Side-chain recognition in a minibinder for a Paenibacillus carbohydrate-binding module protein

The target was a Paenibacillus protein annotated as containing a putative carbohydrate-binding module of glycosyl hydrolase family 98. Its site combined an exposed strand edge, neighbouring loops and a hydrophobic N-terminal segment. All structures and binding effects described here were computed, not measured.

Target sequence: MLGKVKSFIFGFFACLLITGTSAYAMEPTMAGIYLRKITYMFDGIEKKPPQGSEGFIYQGSIYVPLRFVSKSLNKDIEWDDAKSTVWIGKGNADDYFSHQIPTRVEGDLKFEIGVANIGGNKYSHRGYKVSFPEKGNQGMLQFNLAGQYSKFDGFVGIDEYTKNSTALGTLKIIGDNRELLSFTNLKGGDQPKRFEVDLSGVSTLQILYTRDTGSDLTIDIADAILHHK

Starting minibinder, 79 residues: MEFPIIIDGKEDGYYYTVIITFDEDGNPIKLSIYIRKENDKSKKKKLALDMSIDEDGEPSMKAIEYKEALKILKALGLL

Predicted complex (target, then binder):
Amino acid sequence: MLGKVKSFIFGFFACLLITGTSAYAMEPTMAGIYLRKITYMFDGIEKKPPQGSEGFIYQGSIYVPLRFVSKSLNKDIEWDDAKSTVWIGKGNADDYFSHQIPTRVEGDLKFEIGVANIGGNKYSHRGYKVSFPEKGNQGMLQFNLAGQYSKFDGFVGIDEYTKNSTALGTLKIIGDNRELLSFTNLKGGDQPKRFEVDLSGVSTLQILYTRDTGSDLTIDIADAILHHK
Amino acid sequence: MEFPIIIDGKEDGYYYTVIITFDEDGNPIKLSIYIRKENDKSKKKKLALDMSIDEDGEPSMKAIEYKEALKILKALGLL
Repeated sequence: MLGKVKSFIFGFFACLLITGTSAYAMEPTMAGIYLRKITYMFDGIEKKPPQGSEGFIYQGSIYVPLRFVSKSLNKDIEWDDAKSTVWIGKGNADDYFSHQIPTRVEGDLKFEIGVANIGGNKYSHRGYKVSFPEKGNQGMLQFNLAGQYSKFDGFVGIDEYTKNSTALGTLKIIGDNRELLSFTNLKGGDQPKRFEVDLSGVSTLQILYTRDTGSDLTIDIADAILHHK
Repeated sequence: MEFPIIIDGKEDGYYYTVIITFDEDGNPIKLSIYIRKENDKSKKKKLALDMSIDEDGEPSMKAIEYKEALKILKALGLL
């Protein structure tokens, strides 16, 4: 029990720092299948799927564990739940920024990995929603990218929850102590602003958040992607 | 159905409650930490950290008192 909980915590952080696993968000349909042993040969070499993930036969067709086959062919695979789409064999495996966990938090910032809504625009992938403590108008989230990425893009804006805030926000994207991009005068109710920054060679990503007054303000990074080199 | 594990304790001037929820196979799927400062007159613990994985395997997190939540996890030998 304790070992499983410790593994969950370490696996959770590791899972959030790597390419996401496949997700299932399908309405169930009952079907009859035939179970029998299926042998998988890849260029003359037998490979076996994980236990409990064997293929099956349904209506005369073989249904196979898709991740097993893709990995056996040295192809990346990604499930996009919002679009009900499996991507196989893309040249670059992209990561959602929402899968990154801060290695450092300054200014007692509160953050949520959750559904972002900027200017009435809802995003299908979870975003980074950052707000301030009661006292404090500046803070920072830091991420260890380890030089794995070439580009970071997404949307920035004020979350709909604080659309009536009188504060103006600033968000700065900093790579290895150099400012890569900044947004100033972020205002509640405004439409999202798109960003794209070059991350080539960046090991440490810092995102600096500021509000100009103590009015409650939530600043979002939404639908954001870290592109592999 | 698994019952949650509830851990109450005190760490570094905070009273805390950690709640761990499991799936039908006994795998942890959610961990929540609630804290209250020792001198807080309200005596109500507030959410400090929530970590979960949904049915689709998507992780989510809500961090309100991130530094204190990490101290509690370390004190419990969980981090």

In the starting model, the binder's fifth strand paired with the target through backbone hydrogen bonds, M61 to target I113 and A63 to target F111. Binder D54, E58 and P59 engaged target R126, while nonpolar binder residues lay against target V5, F8, I9, F12 and F13. Each variant was made from and compared with the reference, meaning the best design up to that point. All mutations were in the binder.

1. A63F enlarged an alanine in the fifth strand that both hydrogen-bonded to the backbone of target F111 and packed against that residue. The mutation was predicted to be harmful and was discarded. No reliable pose emerged. Although aromatic rings often pack well together, a phenyl group probably needed more room than the paired strands allowed.

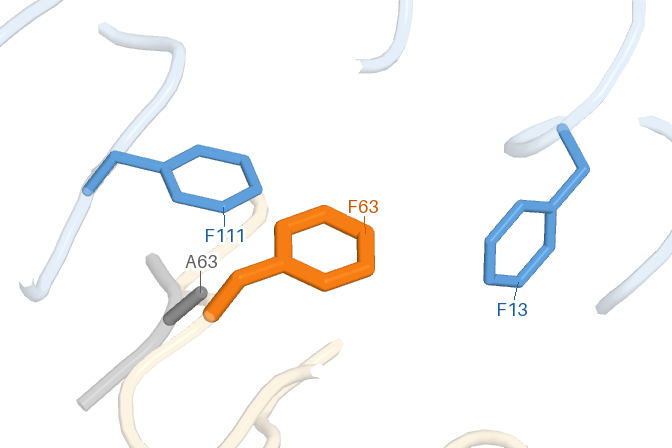
A63F near target F13 and F111, with the old side chain gray, the new one orange and target residues blue. The close-ups each come from a single predicted structure, whose polar contacts are dashed; the text counts only contacts that most of the models share.

2. I29L, D56N and A63I were combined. I29, in the third strand, grazed target F8, loop residue D56 had no lasting target contact, and A63 paired with target F111. The set was predicted to be harmful, and the starting design remained the reference. The complex could not be modelled with confidence. Crowding by the branched isoleucine at 63 was plausible, but the other mutations may have contributed.

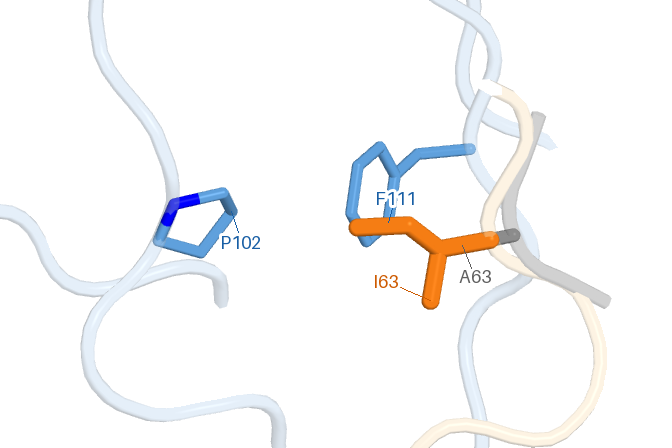
A63I, with the variant overlaid on the reference pose, near target P102 and F111.

3. K62L altered a fifth-strand lysine lying against target E112. With it came E65D in the following loop and K74R in the helix, both at positions without steady target contacts. Predicted to be helpful, the three became part of the reference. L62 still packed against E112, D65 and R74 made no persistent contact, and binder D25 gained a hydrogen bond to the backbone of target K4. Leucine may have suited the strand, but no single mutation could be credited.

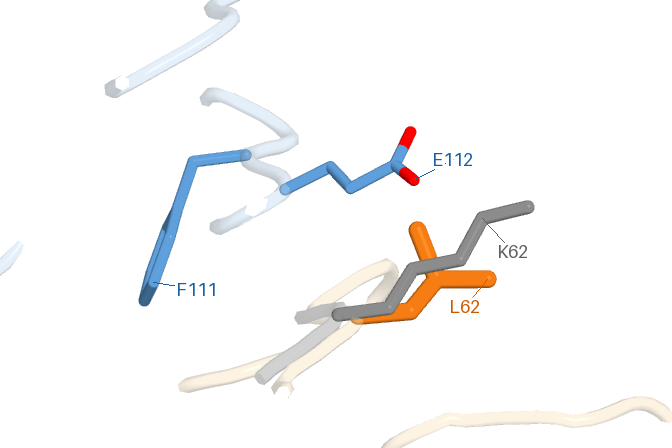
K62L beside target F111 and E112.

4. S52A removed a hydroxyl from a fourth-strand residue that only brushed target F8 and F12. This was predicted to be harmless, though without benefit, and the reference stood. Alanine touched the same rings just as lightly, suggesting that the hydroxyl had contributed little.

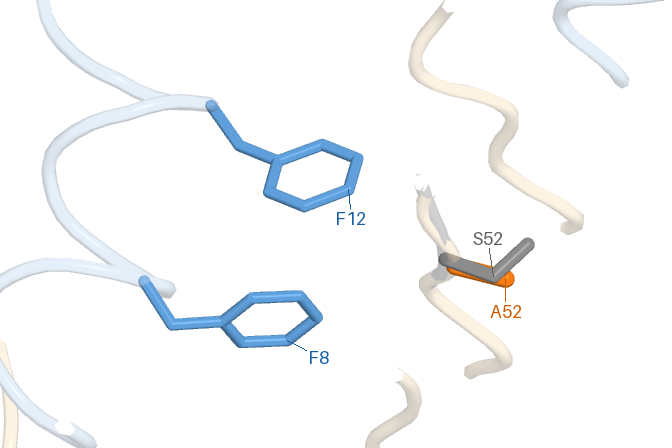
S52A near target F8 and F12.

5. A63N and Y66F were introduced together. A63 sat against target F111, while Y66, in the helix, packed against target P102, V105 and F111 and hydrogen-bonded to the P102 backbone. The pair was predicted to be very harmful and was dropped. No dependable pose was obtained. Phenylalanine lacked the tyrosine's hydroxyl, and asparagine brought an amide to a nonpolar contact, so either could have been responsible.

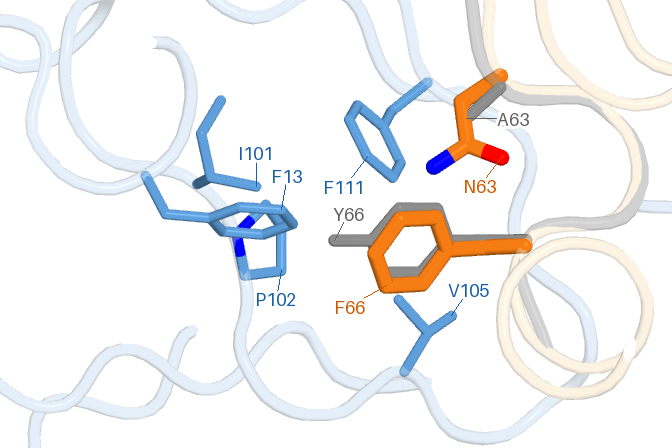
Y66F and A63N overlaid on the reference pose, with target F13, I101, P102, V105 and F111.

6. A63E put a carboxylate in place of the methyl group next to target F111. The prediction was strongly harmful, leaving the reference as it was. The binder's placement became uncertain. Glutamate probably added both bulk and the cost of stripping water from a charge beside an aromatic ring.

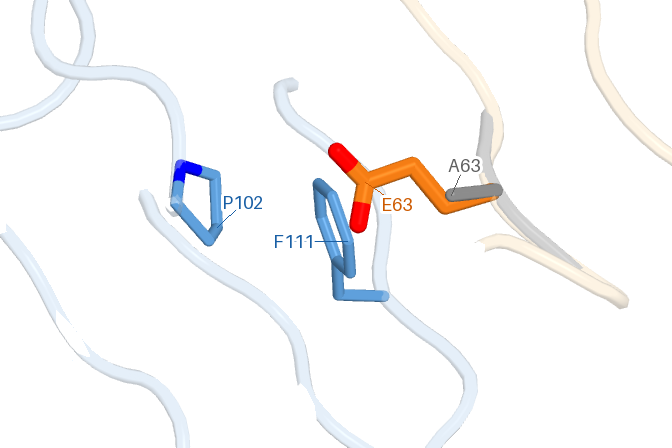
A63E overlaid on the reference pose, near target P102 and F111.

7. N27E changed a loop residue that lightly touched target K4, and E68I a helix residue with no regular target contact. Together they were predicted to be helpful, and both were carried forward. E27 formed a salt bridge with K4, while I68 remained out of contact. Binder R74 gained a hydrogen bond to the backbone of target T103. Meanwhile, binder D25 lost its bond to K4, and binder L62 and L78 no longer packed against target E112 and I9, respectively. The new polar contacts may have outweighed these losses, although neither mutation was tested alone.

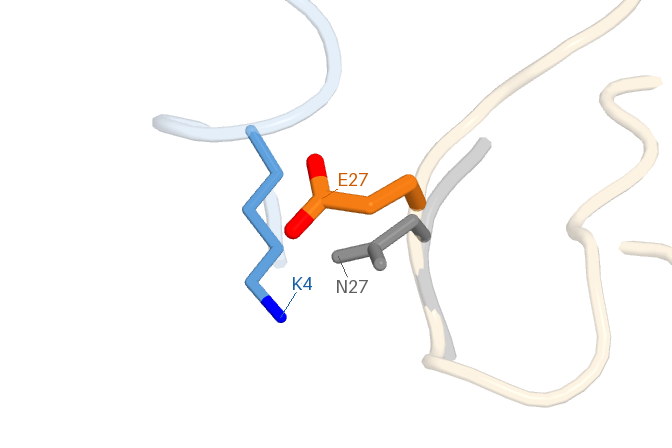
N27E beside target K4.

8. A63Q replaced the alanine paired with target F111 by a long, neutral amide. It was predicted to be severely harmful and was not kept. The model offered no trustworthy pose. Since glutamine fared as poorly as glutamate, charge was unlikely to be the whole difficulty; size and polarity were common to both.

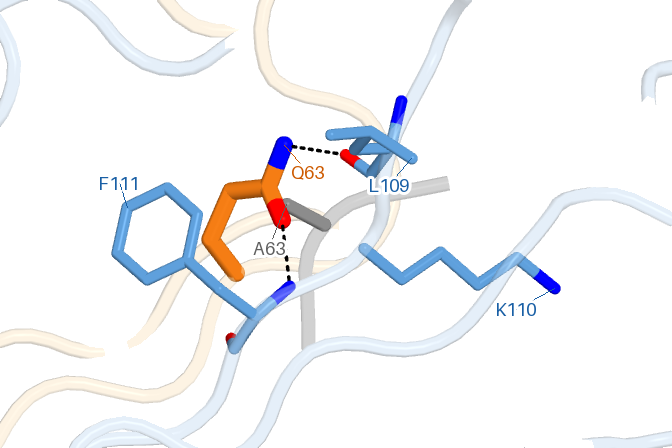
A63Q near target L109, K110 and F111.

9. I53V shortened a fourth-strand side chain that rested on target F8. The change was predicted to be harmless but no improvement, so isoleucine stayed. Valine contacted both F8 and F12. Both side chains are nonpolar and β-branched, which probably made them interchangeable in a strand facing aromatic rings.

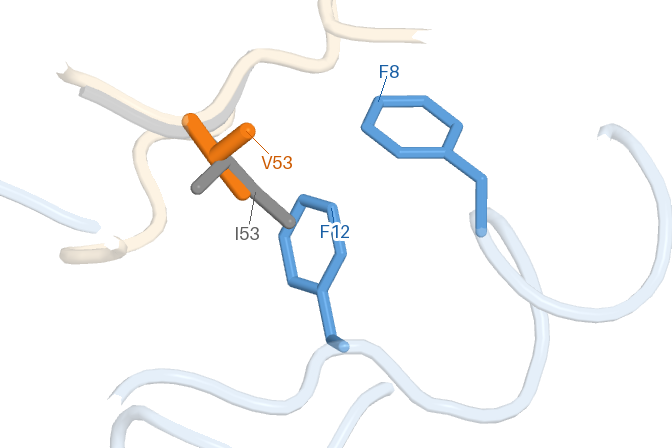
I53V near target F8 and F12, with the old binder overlaid on the new pose.

10. A63N was made alone, again at the contact with target F111. A very harmful effect was predicted, and the reference was unchanged. No convincing pose was found. Even a short amide seemed unsuited to this snug, nonpolar position. Asparagine could therefore have accounted for the result of variant 5, leaving the effect of Y66F unknown.

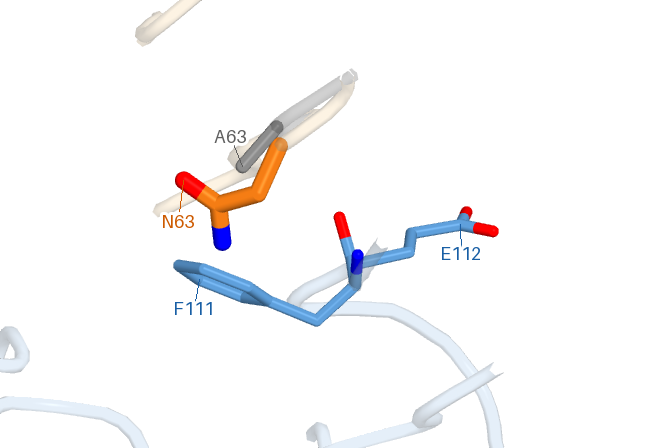
A63N overlaid on the reference pose, near target F111 and E112.

11. L31F, Y66E and L73K changed a third-strand leucine packed against target F8 and I9, the tyrosine contacting target P102, V105 and F111, and a helix leucine at the fringe of target I9. The combination was predicted to be highly harmful and was set aside. Its binding pose was unresolved. Placing charges near nonpolar surfaces and losing the tyrosine ring were likely costs, but they could not be separated from the added bulk at 31.

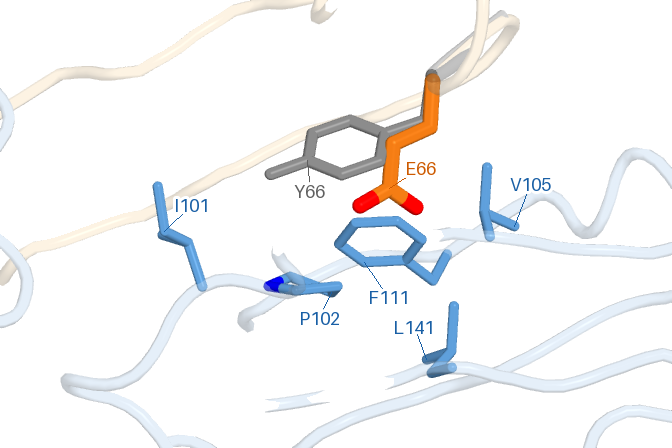
Y66E overlaid on the reference pose, with target I101, P102, V105, F111 and L141.

12. M51W substituted a rigid indole for a flexible fourth-strand methionine that packed against target F12. It was predicted to be very helpful, and the variant became the reference. The pose shifted, yet W51 held no steady target contact. Binder P28, P59 and I64 also lost their packing against target F8, F12 and K110, respectively. The contacts did not explain the gain, though tryptophan may have acted indirectly on the binder's own packing or orientation.

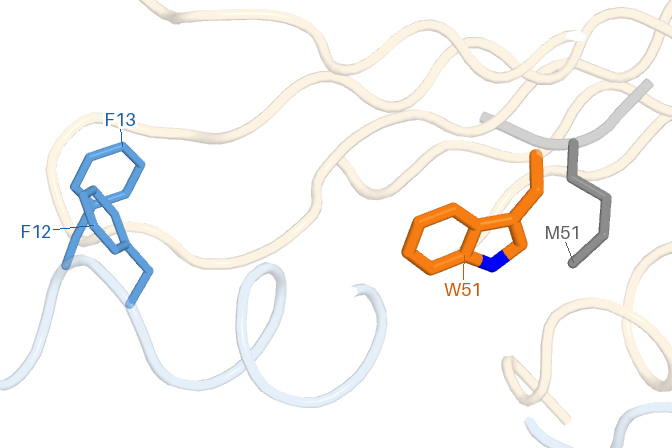
M51W near target F12 and F13.

13. I64E introduced an acid into the loop after the fifth strand, where isoleucine now only skimmed target K110. The mutation was predicted to be harmful, and I64 was retained. In a shifted pose, E64 formed a salt bridge with K110 and binder E58 packed against target R126. These added contacts did not account for the decline. An exposed ion pair competes with water and may have repaid too little for the loss of isoleucine.

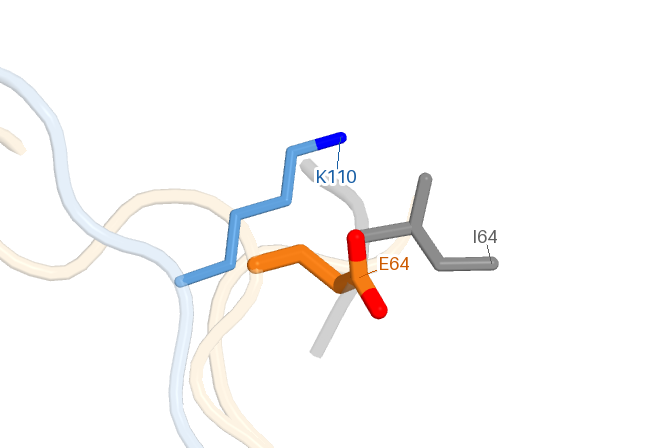
I64E beside target K110.

14. F3Y, A63Q and L76N combined a change at the target F111 contact with changes at loop residue F3 and helix residue L76, neither in steady contact with the target. This variant was predicted to be markedly harmful and went no further. In its altered pose, Q63 packed against F111 and hydrogen-bonded to the backbone of target L109, but the backbone pairing with F111 was gone. Y3 and N76 made no lasting contacts, while binder E58 gained contacts with target H125 and rearranged its hydrogen bonding to target R126. Disrupted strand pairing was a likely cause, consistent with variant 8, though the other mutations may have added to it.

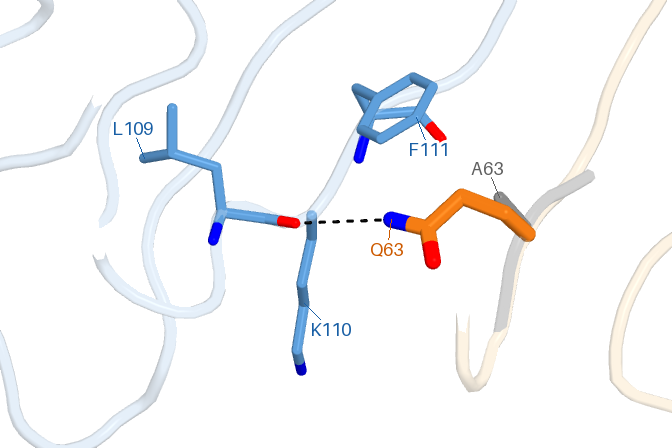
A63Q near target L109, K110 and F111, with the old binder overlaid on the new pose.

15. I20L moved the branch point of a second-strand side chain that by now had no consistent target contact. It was predicted to be harmless, with no advantage over the reference, which was kept. L20 likewise stayed off the target. The pose moved, adding a hydrogen bond from binder E58 to target H125 and packing between binder P59 and target S98. Either isomer apparently served at this position.

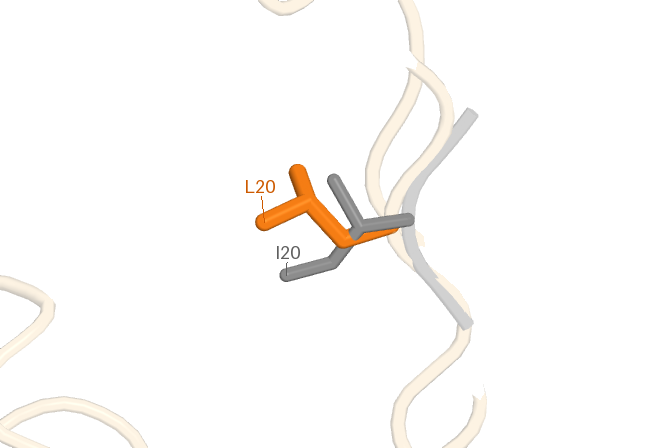
I20L with the old binder overlaid on the new pose and no target residue close enough to draw.

16. I20V, K67E and L78I joined two conservative changes at noncontacting strand and loop positions with a charge reversal in the helix, where K67 formed a salt bridge with target D108. The set was predicted to be harmless overall, but it did not displace the reference. The pose shifted, V20 and I78 stayed out of contact, and E67 lay near the like-charged D108. Either the salt bridge mattered little or the other changes offset its loss.

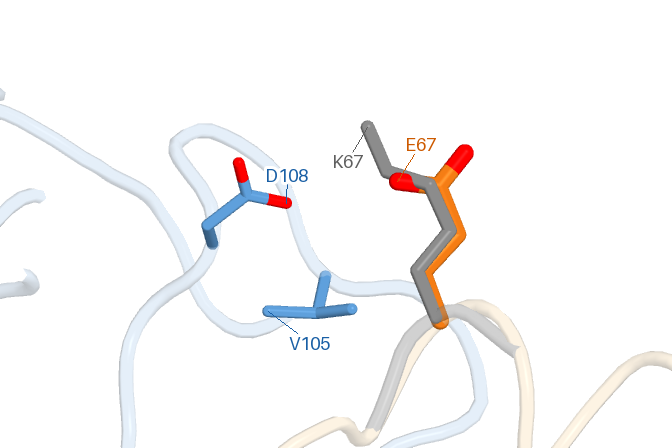
K67E near target V105 and D108, with the old binder overlaid on the new pose.

17. K67I exchanged the same lysine, the partner of target D108, for a branched hydrocarbon. The predicted effect was harmful, so lysine remained. The binder repositioned, with I67 packing against target V105 and D108. Given the tolerance of glutamate in variant 16, the lost salt bridge was an incomplete explanation. Isoleucine may have suited the helix less well, or hindered hydration of D108.

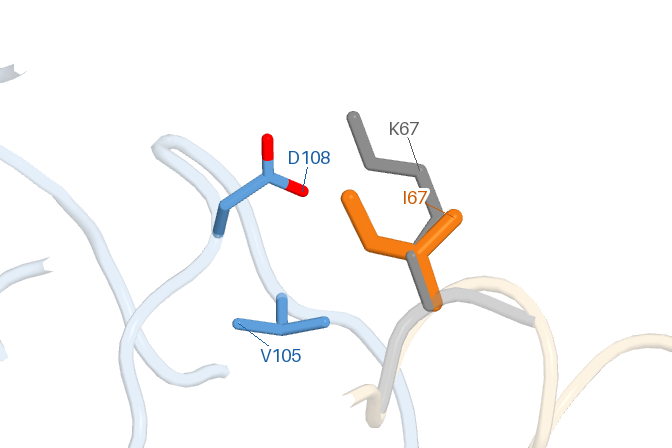
K67I near target V105 and D108, with the old binder overlaid on the new pose.

18. F22I and D25T altered a second-strand residue and a loop residue, neither of which still contacted the target steadily. They were predicted to be harmless, brought no gain and were not adopted. The pose changed, but neither new side chain engaged the target, which probably explained the tolerance.

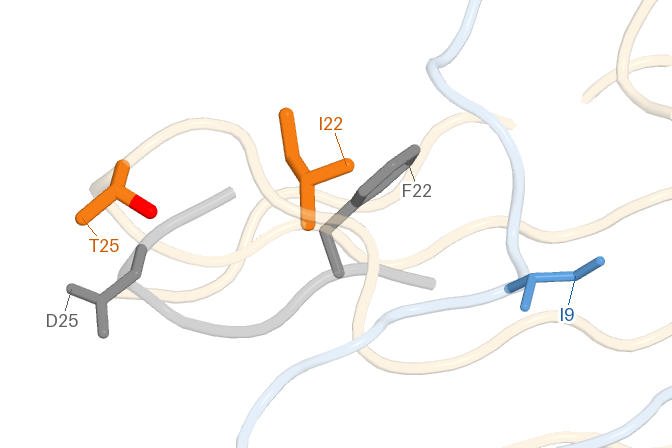
D25T and F22I, with target I9.

The best design was variant 12, carrying N27E, M51W, K62L, E65D, E68I and K74R. It had a confidently modelled interface and was predicted to bind far better than the starting design.

Final sequence: MEFPIIIDGKEDGYYYTVIITFDEDGEPIKLSIYIRKENDKSKKKKLALDWSIDEDGEPSMLAIDYKIALKILRALGLL

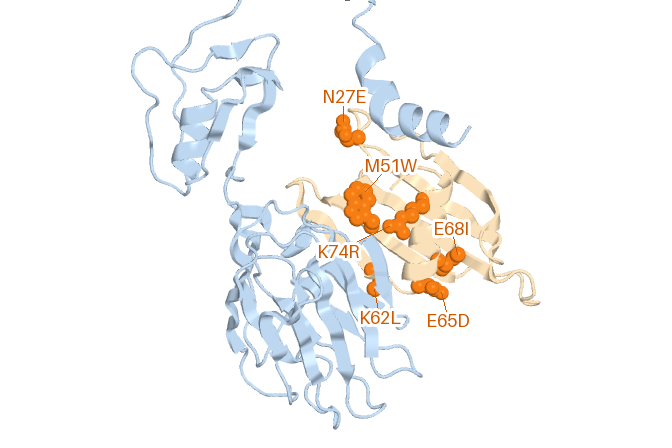
The final complex, with the target pale blue, the binder pale orange and side chains differing from the start as orange spheres.

The predictions favored a binder strand paired with the target's edge, with nonpolar M61 against target F111 and I113 and a small alanine at 63 against F111. Binder Y66 supplied a ring for target P102, V105 and F111 and a hydrogen bond to the P102 backbone, although its importance was never isolated. Polar contacts surrounded this core: binder D54, E58, P59 and S60 engaged target R126, E58 and P59 also met target H99, K67 paired with target D108, and R74 reached the backbone of target T103. Tryptophan at 51 was strongly favored despite lacking a steady contact, and the starting contacts with the target's N-terminal segment did not persist.

Above all, the predictions argued against larger or polar side chains at binder position 63. They also disfavored glutamate at 64 and isoleucine at 67, even though each made new contacts. Conservative changes at 20, 52 and 53 were tolerated, so these positions appeared to leave more freedom than the paired strand did at 63.